# Shaping a nanobody to an MmcQ/YjbR family protein

How can a binder cover exposed aromatic rings when they lie among lysines and arginines? Burying nonpolar surface is generally favorable, but burying a charge without a partner is costly. This site, on a putative DNA-binding protein of the MmcQ/YjbR family from Lactobacillaceae, presents both kinds of chemistry to a 124-residue nanobody. All complexes here are computer models, so every binding outcome is a prediction, not a measurement.

Target sequence: MHRQELIDLVKLTTHSFEDYPFNTAHRQDKIIWTVMRRVTNQKIIALIFEKNDALMIDLKLTPDHGEIMRQRQGVYPGYHMNKTHWNNIIVNDTDLSKTELINMIKESDRLTS

Starting nanobody: DVQLVESGGGLVQPGGSLRLSCAYSGSVYDNDIMDWYRQAPGKERELVAGIEWDGIKDADSTNYADSVKGRFTISRDSAKNTVYLQMNSLKPEDTAVYYCNAWVATDYLAGEYWGQGTQVTVSS

In silico complex, binder last:
């Protein structure tokens, strides 16, 4: 799955738009952050970025669900988000199905409504 | 309600040492990337050192500007919500205001946050 396909998947799954708020740090220009915001309230549903040539997404889950999902390959505590609720998925190096990923996107959407 | 507070600046002779601290509080969670920048009078703000923990590795990753490699060491104490910059073998060209920087994202906020800065003066 490529970066644009992941962005499109979030847009198809939610009512969201792309935002690029992290553009001022000189040392940080190696990571381009796509912040997916809900259209109705502008809350953050997802962060999409590439780090070490790996495509990643941060998603909000309940703490208990996050704890379970972090036992899966390629699922870690959230990157740049609070680690109680947010989880980082290495999209092309995970044992998650596409259906499981879509369900996690939907949960992040519900938890940020 | 994001706050970054630098401390530890001062006047020091060439060849001396200082340890800067950046304490963070408020809505800042475990931040994976925190940086030190500096700005000398009439110059642009420049990156000095950065520290990152990505939740995948057991240890912090660090990076440094070429001008400070081997002299400065960035470290983190997560129990105290504090990042440090140990500055050794200080030179007059290290004279600047040093700023702590954090990238913060919450449900509502996405942006960079800066401390007020701490002055470091290296002079005989």
């Amino acid at each position: 799955m490529h970066r644009q396909e992941l962005i499109d998947l979030v847009k198809l799954t939610t009512h969201s738009f792309e935002d690029y708020p992290f553009n001022t740090a000189h040392r940080q220009d190696k990571i381009i952050w796509t912040v997916m915001r809900r259209v109705t309230n502008q809350k953050i549903i997802a962060l999409i970025f590439e780090k070490n040539d790996a495509l990643m997404i941060d998603l909000k889950l309940t703490p208990d669900h996050g704890e379970i999902m972090r036992q899966r390959q390629g699922v870690y505590p959230g990157y740049h988000m609070n680690k109680t609720h947010w989880n980082n998925i290495i999209v092309n190096d995970t044992d998650l199905s596409k259906t499981e990923l879509i369900n996690m996107i939907k949960e992040s959407d519900r938890l940020t409504s | 309600d994001v706050q970054l507070v630098e401390s530890g600046g001062g006047l020091v002779q060439p060849g001396g040492s200082l340890r800067l601290s950046c304490a963070y509080s408020g809505s800042v969670y475990d931040n994976d990337i925190m940086d030190w920048y500096r700005q000398a009078p009439g110059k642009e703000r420049e990156l000095v050192a950065g520290i990152e923990w990505d939740g995948i590795k057991d240890a912090d990753s660090t990076n440094y500007a070429d001008s400070v490699k081997g002299r400065f060491t960035i470290s983190r104490d997560s129990a105290k919500n504090t990042v440090y910059l140990q500055m050794n073998s200080l030179k007059p060209e290290d004279t600047a205001v040093y700023y702590c920087n954090a990238w913060v994202a919450t449900d509502y906020l996405a942006g960079e946050y800066w401390g007020q800065g701490t002055q470091v003066t290296v002079s005989s």

Residues are numbered sequentially along each chain, not by an antibody convention. Mutations are always in the nanobody, and each variant is made from and compared with the current lead, initially the starting design.

## Trp103Met

Trp103, in CDR3, rests against target Phe22, Trp33 and His80. With methionine here, the variant is predicted to bind more tightly and becomes the current lead. Met103 keeps those partners and reaches target Arg27. A flexible chain may fit among the rings more easily than a rigid indole.

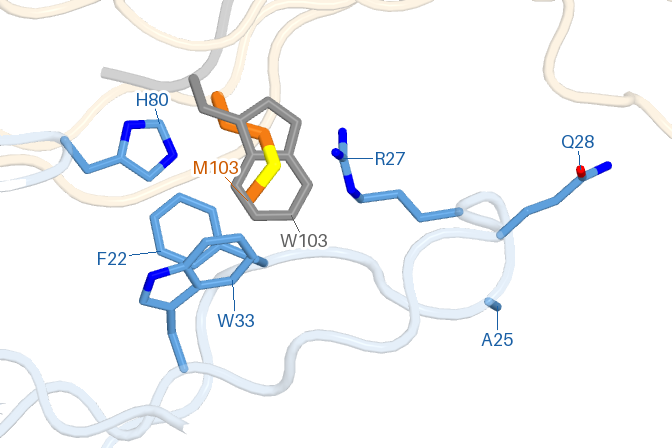
Trp103Met near target Phe22, Arg27, Trp33 and His80, with the old side chain gray, the new one orange and target residues blue. Throughout, dashed lines are the polar contacts of just the one model drawn; the text counts only contacts that most of the models share.

## Ile33Pro and Ala105Val

Ile33, in CDR1, touches target Trp33 and His80, while Ala105, in CDR3, touches target Met81. The pair comes out ahead in the prediction and is carried forward. Pro33 retains only His80. Val105 adds target Phe22, Leu47 and His80, plus a backbone hydrogen bond with Met81, suggesting that it fills a hydrophobic hollow.

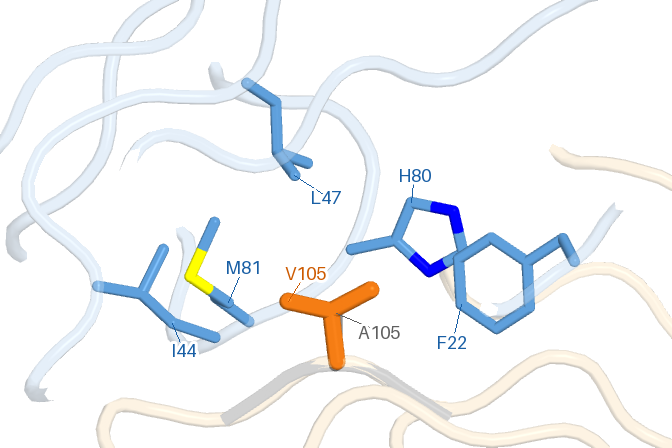
Ala105Val among target Phe22, Leu47, His80 and Met81.

## Val105Ala

This reversal trims the side chain in that hollow while leaving Pro33 in place. The modelled interaction gets weaker, so valine stays. Ala105 touches only target Met81 and loses the backbone bond. The single change shows that valine contributes, probably through fuller packing.

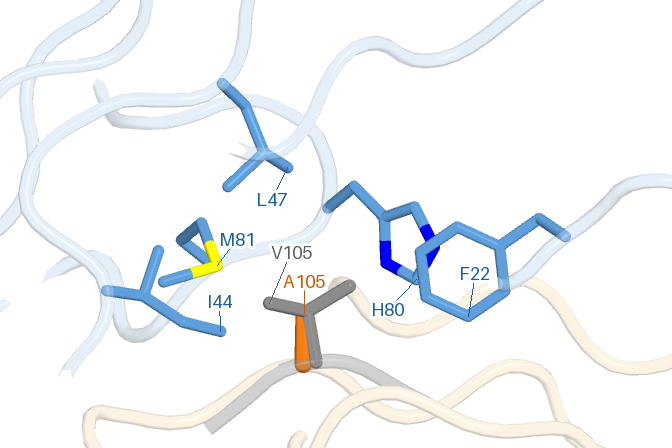
Val105Ala beside target Phe22, Leu47, His80 and Met81.

## Asp54Ile, Gly55Pro and Asp58Gly

In CDR2, Asp54 grazes target Tyr79, the backbone of Gly55 hydrogen-bonds to it, and Asp58 has no lasting contact. The variant ranks about level, leaving the current lead unchanged. Pro55 lies against Tyr79, Ile54 only brushes the target, and Gly58 stays clear. Trading a hydrogen bond for ring contact may roughly balance out.

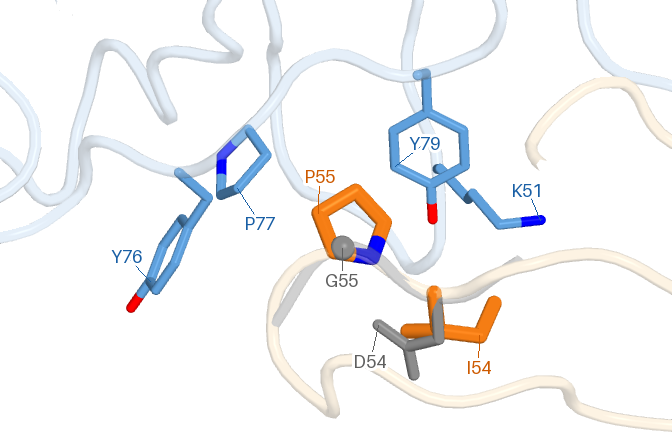
Gly55Pro and Asp54Ile near target Lys51, Tyr76, Pro77 and Tyr79.

## Asn31Gln, Ile56Met and Glu112Gln

Asn31, in CDR1, hydrogen-bonds to the target backbone at Gly78, His80 and Met81. Ile56 contacts target Tyr76 and Ile90, and Glu112, in CDR3, pairs with target Arg27. Together the mutations are predicted to impair binding and are dropped. Gln31 only touches target Lys83, nanobody Met56 exchanges Tyr76 for the target's own Met56, and Gln112 replaces the salt bridge with a hydrogen bond to target Thr24. Any of these losses could be responsible.

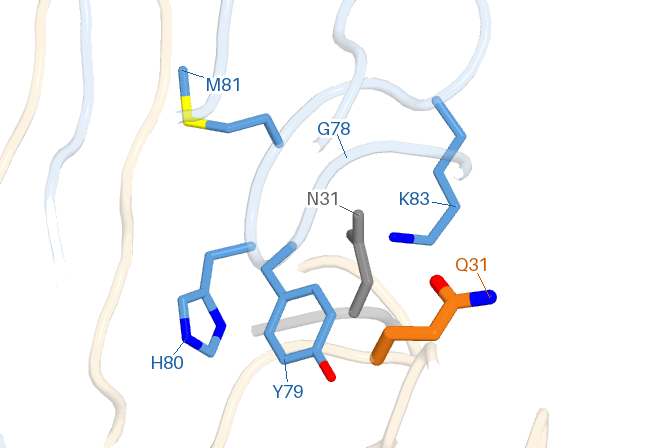
Asn31Gln beside target Gly78, His80, Met81 and Lys83.

## Met34Ile, Gly55Pro and Tyr108Thr

Met34, in CDR1, makes no sustained contact, and Gly55 has its backbone bond to target Tyr79. Tyr108, in CDR3, leans on target Lys43 and bonds through its backbone to target Arg37. This variant ranks better and becomes the current lead. Pro55 now meets target Pro77 as well as Tyr79, Thr108 preserves tyrosine's contacts, and Ile34 makes none. Proline may help, but its earlier combination brought no gain, so credit remains shared.

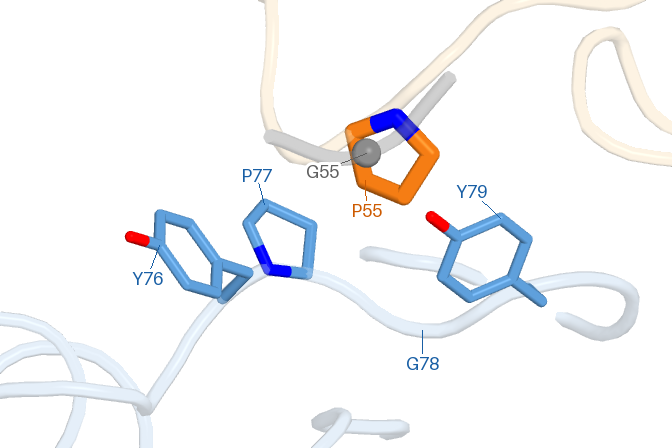
Gly55Pro next to target Pro77 and Tyr79.

## Val105Leu and Leu109Asp

Val105 nestles against target Phe22, His80 and Met81, whereas Leu109 only skims target Ile44. Predicted binding is weaker, and neither mutation is kept. Leu105 gains target Leu47 but loses its packing with Met81, Asp109 remains peripheral, and Thr108 loses its bond to target Arg37. Leucine may overfill the hollow, or the new charge may disturb the loop.

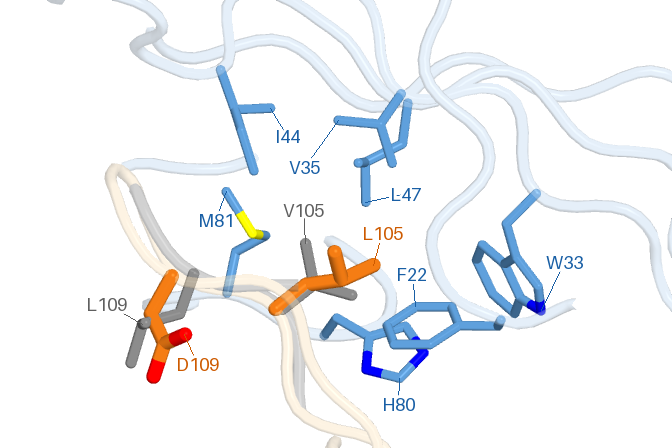
Val105Leu and Leu109Asp near target Phe22, Ile44, Leu47, His80 and Met81.

## Tyr29Phe, Pro33Ser and Trp53Phe

Tyr29, in CDR1, contacts target Met81 and Asn82. Pro33 meets target His80, and Trp53, in CDR2, spans target Pro77 and Lys83. The prediction hardly moves, and the current lead stands. Phe29 disengages, Ser33 only grazes His80, and Phe53 keeps just Lys83. The lost contacts may be dispensable, or offset by a new hydrogen bond from Glu52 to target His80.

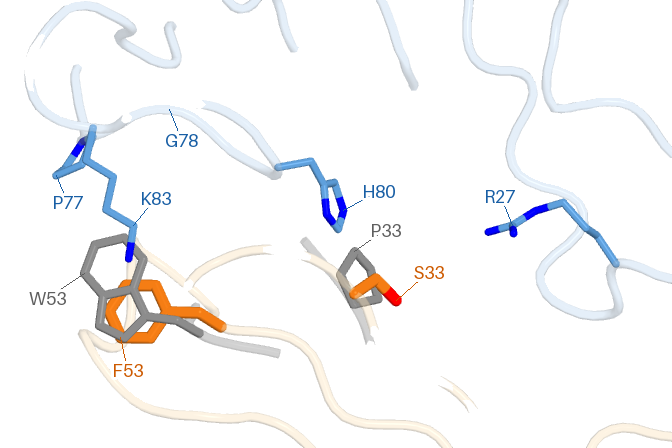
Trp53Phe and Pro33Ser near target Pro77, His80 and Lys83.

## Glu112Asp

In the current lead, Glu112 makes only glancing contact with target Phe22 and His26. Shortening it leaves predicted binding about the same, and the mutation is not adopted. Asp112 still brushes Phe22, so this edge position seems indifferent to the acid's length.

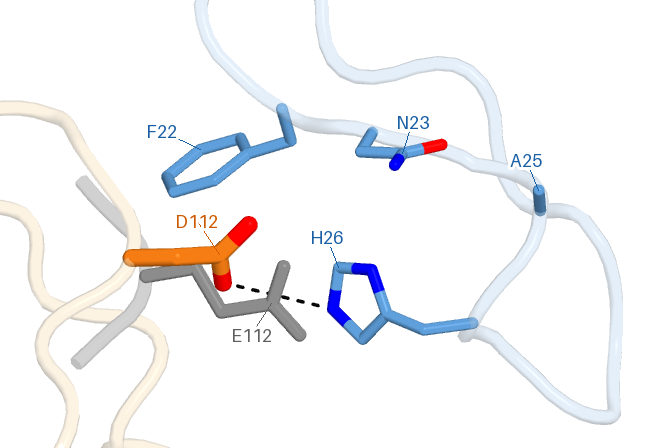
Glu112Asp near target Phe22 and His26.

## Pro33Gln, Thr106Ala and Asp107Trp

Pro33 touches target His80, and Thr106 lightly brushes target Ile44 and Met81. Asp107, in CDR3, forms a salt bridge with target Lys60, a hydrogen bond to target Trp86 and a backbone bond with Ile44. The variant comes out far behind in the prediction and is discarded. Trp107 keeps the backbone bond but abandons both side-chain partners for target Lys43, while Gln33 and Ala106 make little contact. A bulky ring in a polar niche is a plausible cause, though it is not tested alone.

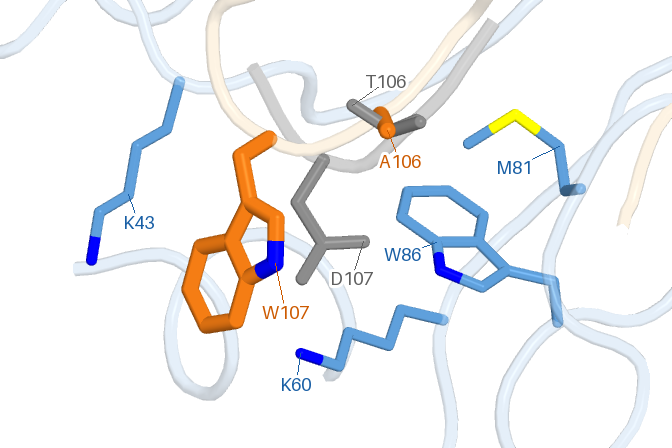
Asp107Trp and Thr106Ala near target Lys43, Lys60, Met81 and Trp86.

## Tyr29Ser, Asp32Ser and Glu112Asp

Tyr29 lies against target Met81 and Asn82, Asp32 hydrogen-bonds to target His80, and Glu112 skims target Phe22 and His26. The modelled interaction gets stronger, making this the current lead. Asp112 now contacts Phe22 and forms a salt bridge with target Arg27. Neither serine holds a contact, and Asn31 loses bonds to the target backbone. Since Glu112Asp alone made no difference, the serines probably matter, but the contacts do not show how.

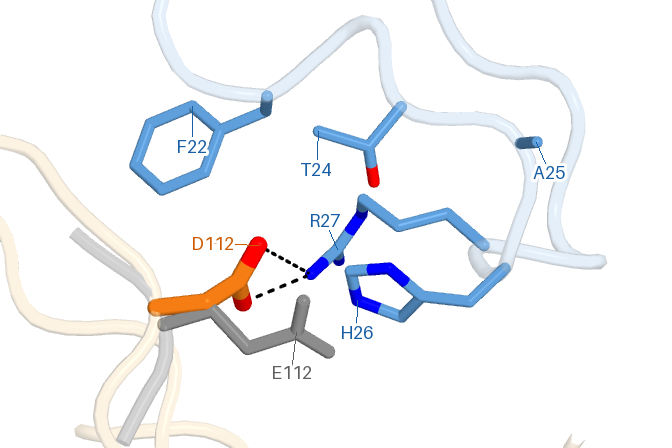
Glu112Asp near target Phe22, His26 and Arg27.

## Pro33Ala, Lys57Ile and Asp112Glu

Pro33 sits against target His80, Lys57 in CDR2 has no regular partner, and Asp112 pairs with target Arg27. The variant ranks much the same and is set aside. Ala33 has only slight contact and Ile57 none, while Glu112 keeps the salt bridge and hydrogen-bonds to target Thr24. Either acid can apparently reach the arginine.

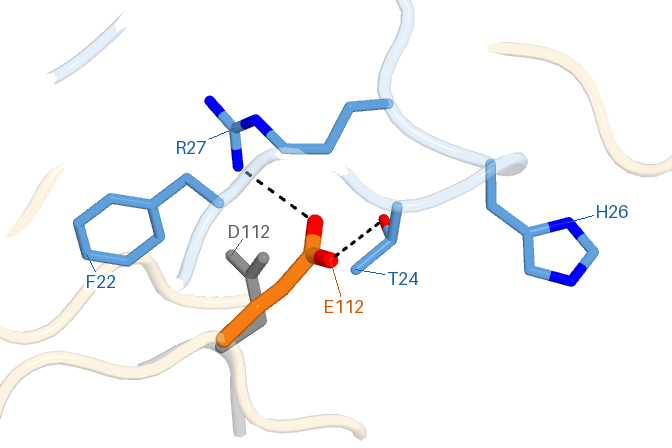
Asp112Glu beside target Phe22, Thr24 and Arg27.

## Asp54Thr, Pro55Thr and Gly111Asn

Asp54 brushes target Tyr79, Pro55 rests on target Pro77 and Tyr79, and Gly111 in CDR3 grazes target Phe22. The combination ranks worse and is not retained. Thr55 and Asn111 keep their predecessors' partners and Thr54 has none, but Trp53 slips off Pro77 and Ala110 off target Pro21. Replacing proline and glycine may alter the loop shapes that position these neighbors.

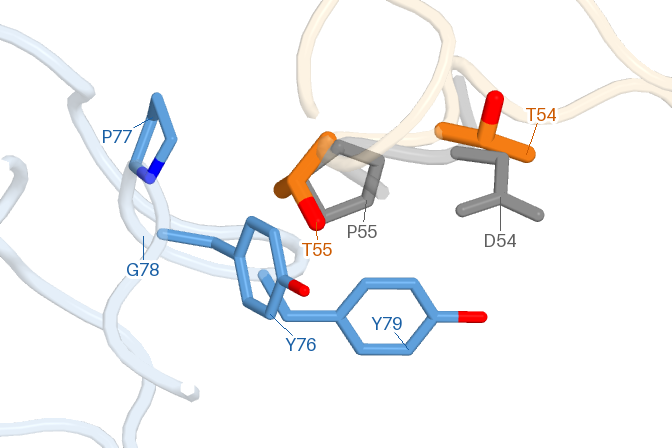
Pro55Thr and Asp54Thr near target Pro77 and Tyr79.

## Ala110Ile

Ala110, in CDR3, sets its methyl group against target Pro21, Phe22 and Val35. Isoleucine is predicted to bind far more weakly, so alanine remains. Ile110 adds target Arg37 and Ile44, but Thr108 loses its backbone bond to Arg37. The extra contacts probably reflect crowding in a space suited to a small residue.

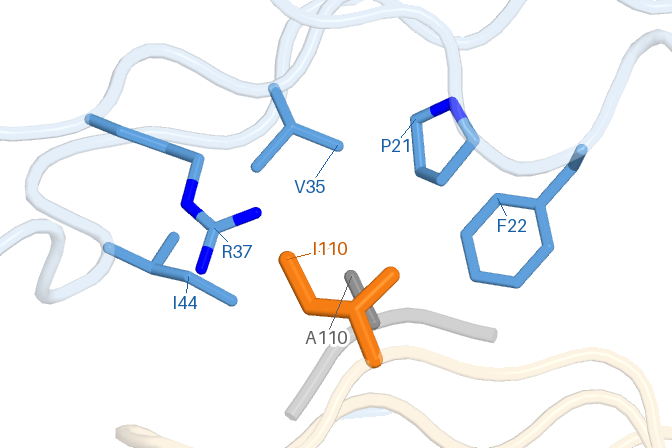
Ala110Ile among target Pro21, Phe22, Val35, Arg37 and Ile44.

## Pro55Trp

Here a large aromatic replaces the proline that meets target Pro77 and Tyr79. The variant falls behind in the prediction, and proline stays. Trp55 keeps Tyr79 and extends to target Lys51, Met56 and Tyr76, but leaves Pro77. Broader coverage apparently cannot replace proline's close fit or backbone restraint.

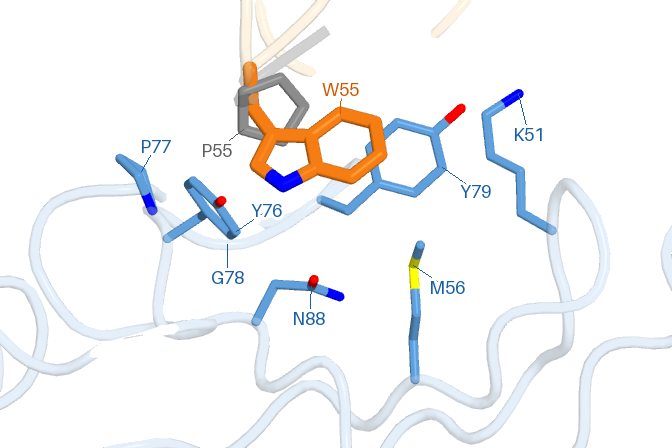
Pro55Trp near target Lys51, Met56, Tyr76, Pro77 and Tyr79.

## Pro55Glu

The same proline, lying on target Pro77 and Tyr79, now gives way to an acid. This is predicted to impair binding and is not carried forward. Glu55 keeps both partners, pairs with target Lys83 and hydrogen-bonds to the backbone of target His80. However, Glu52 loses its salt bridge with target Lys51, and Trp53 leaves Pro77. Again, proline may be holding its neighbors in place.

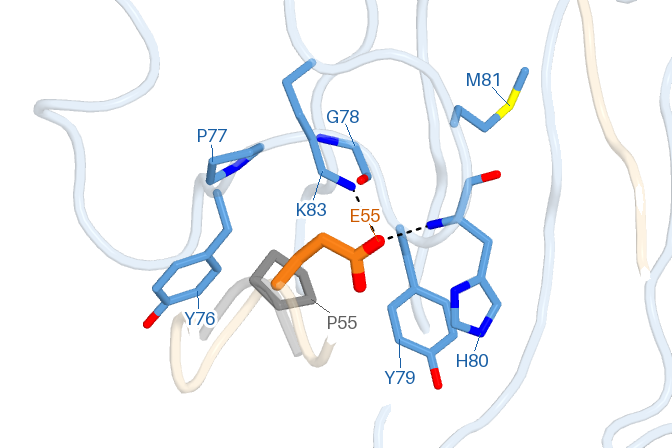
Pro55Glu near target Pro77, Tyr79, His80 and Lys83.

## Glu52Asp, Ile56Phe and Thr106Lys

Glu52 pairs with target Lys51 and touches target His80, Ile56 contacts target Tyr76, and Thr106 skims target Ile44 and Met81. Predicted binding is essentially unchanged, as is the current lead. Asp52 trades its salt bridge for hydrogen bonds to target Tyr79 and His80, and Phe56 adds target Met56, Asn88 and Ile90. Lys106 remains marginal, while Asp107 loses its links to target Lys60 and Trp86. Gains and losses may cancel.

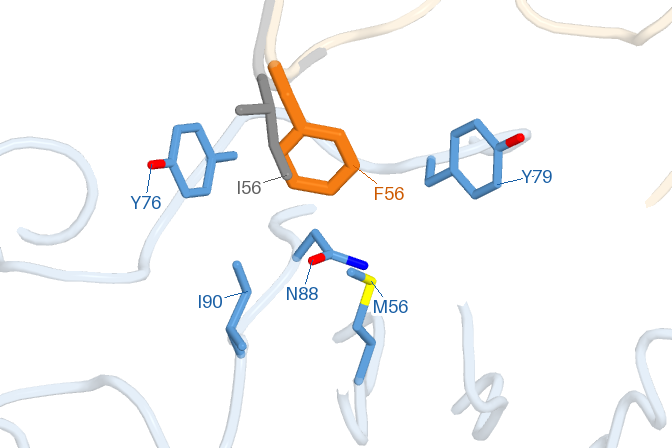
Ile56Phe among target Met56, Tyr76, Asn88 and Ile90.

## Pro33Arg and Asp112Glu

Pro33 contacts target His80, while Asp112 touches target Phe22 and pairs with target Arg27. The variant ranks neither better nor worse and is not adopted. Arg33 brings a like charge close to Arg27, but Glu112 keeps the salt bridge and nanobody Asp35 forms another to that arginine, perhaps offsetting the repulsion.

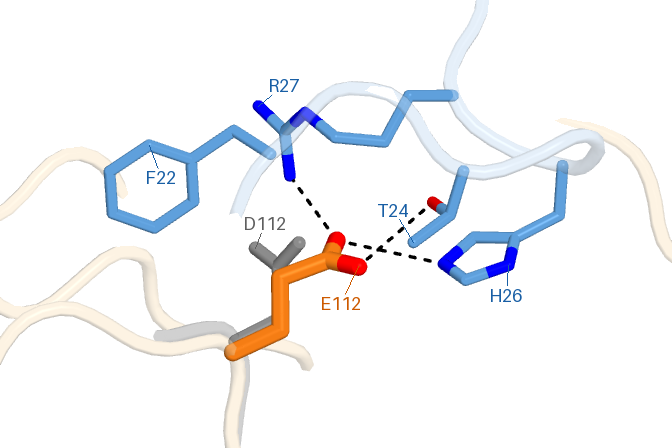
Asp112Glu near target Phe22, Thr24, His26 and Arg27.

## What this target asks of a binder

The best design overall is the one produced by Tyr29Ser, Asp32Ser and Glu112Asp, which inherits Ile33Pro, Met34Ile, Gly55Pro, Trp103Met, Ala105Val and Tyr108Thr. It ranks far better than the start, although its predicted interface is only moderately confident.

Final nanobody: DVQLVESGGGLVQPGGSLRLSCAYSGSVSDNSPIDWYRQAPGKERELVAGIEWDPIKDADSTNYADSVKGRFTISRDSAKNTVYLQMNSLKPEDTAVYYCNAMVVTDTLAGDYWGQGTQVTVSS

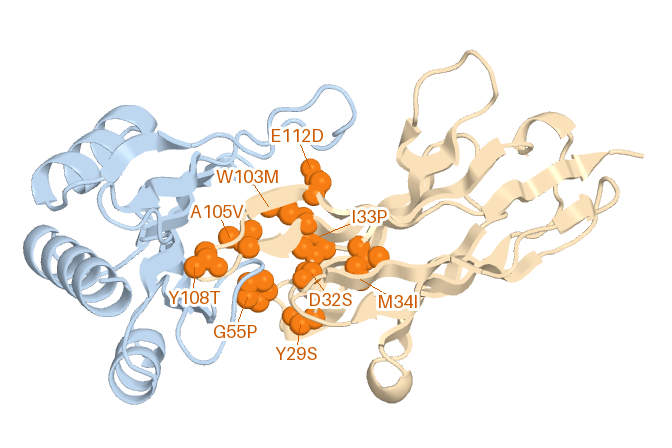
The final complex, with the target pale blue, the nanobody pale orange and side chains that differ from the start as orange spheres.

The predictions favor carefully sized nonpolar side chains around target Phe22: flexible methionine at nanobody position 103, valine at 105 and small alanine at 110. In CDR2 they favor proline at 55 against target Pro77 and Tyr79, flanked by Trp53 and Ile56.

Around this core, the best model places acids opposite the target's positive charges: Glu52 at Lys51, Asp107 at Lys60 and either acid at position 112 by Arg27. The first two bridges can be lost without net cost when other contacts form. Serines at 29 and 32 are favored in combination, and position 33 appears tolerant.

The clearest things to avoid are bulk at 110, shrinking Val105 and replacing Pro55. Tryptophan at 107 is also suspect. On this surface, the predictions reward side chains that fit without displacing their neighbors over those that simply touch more of the target.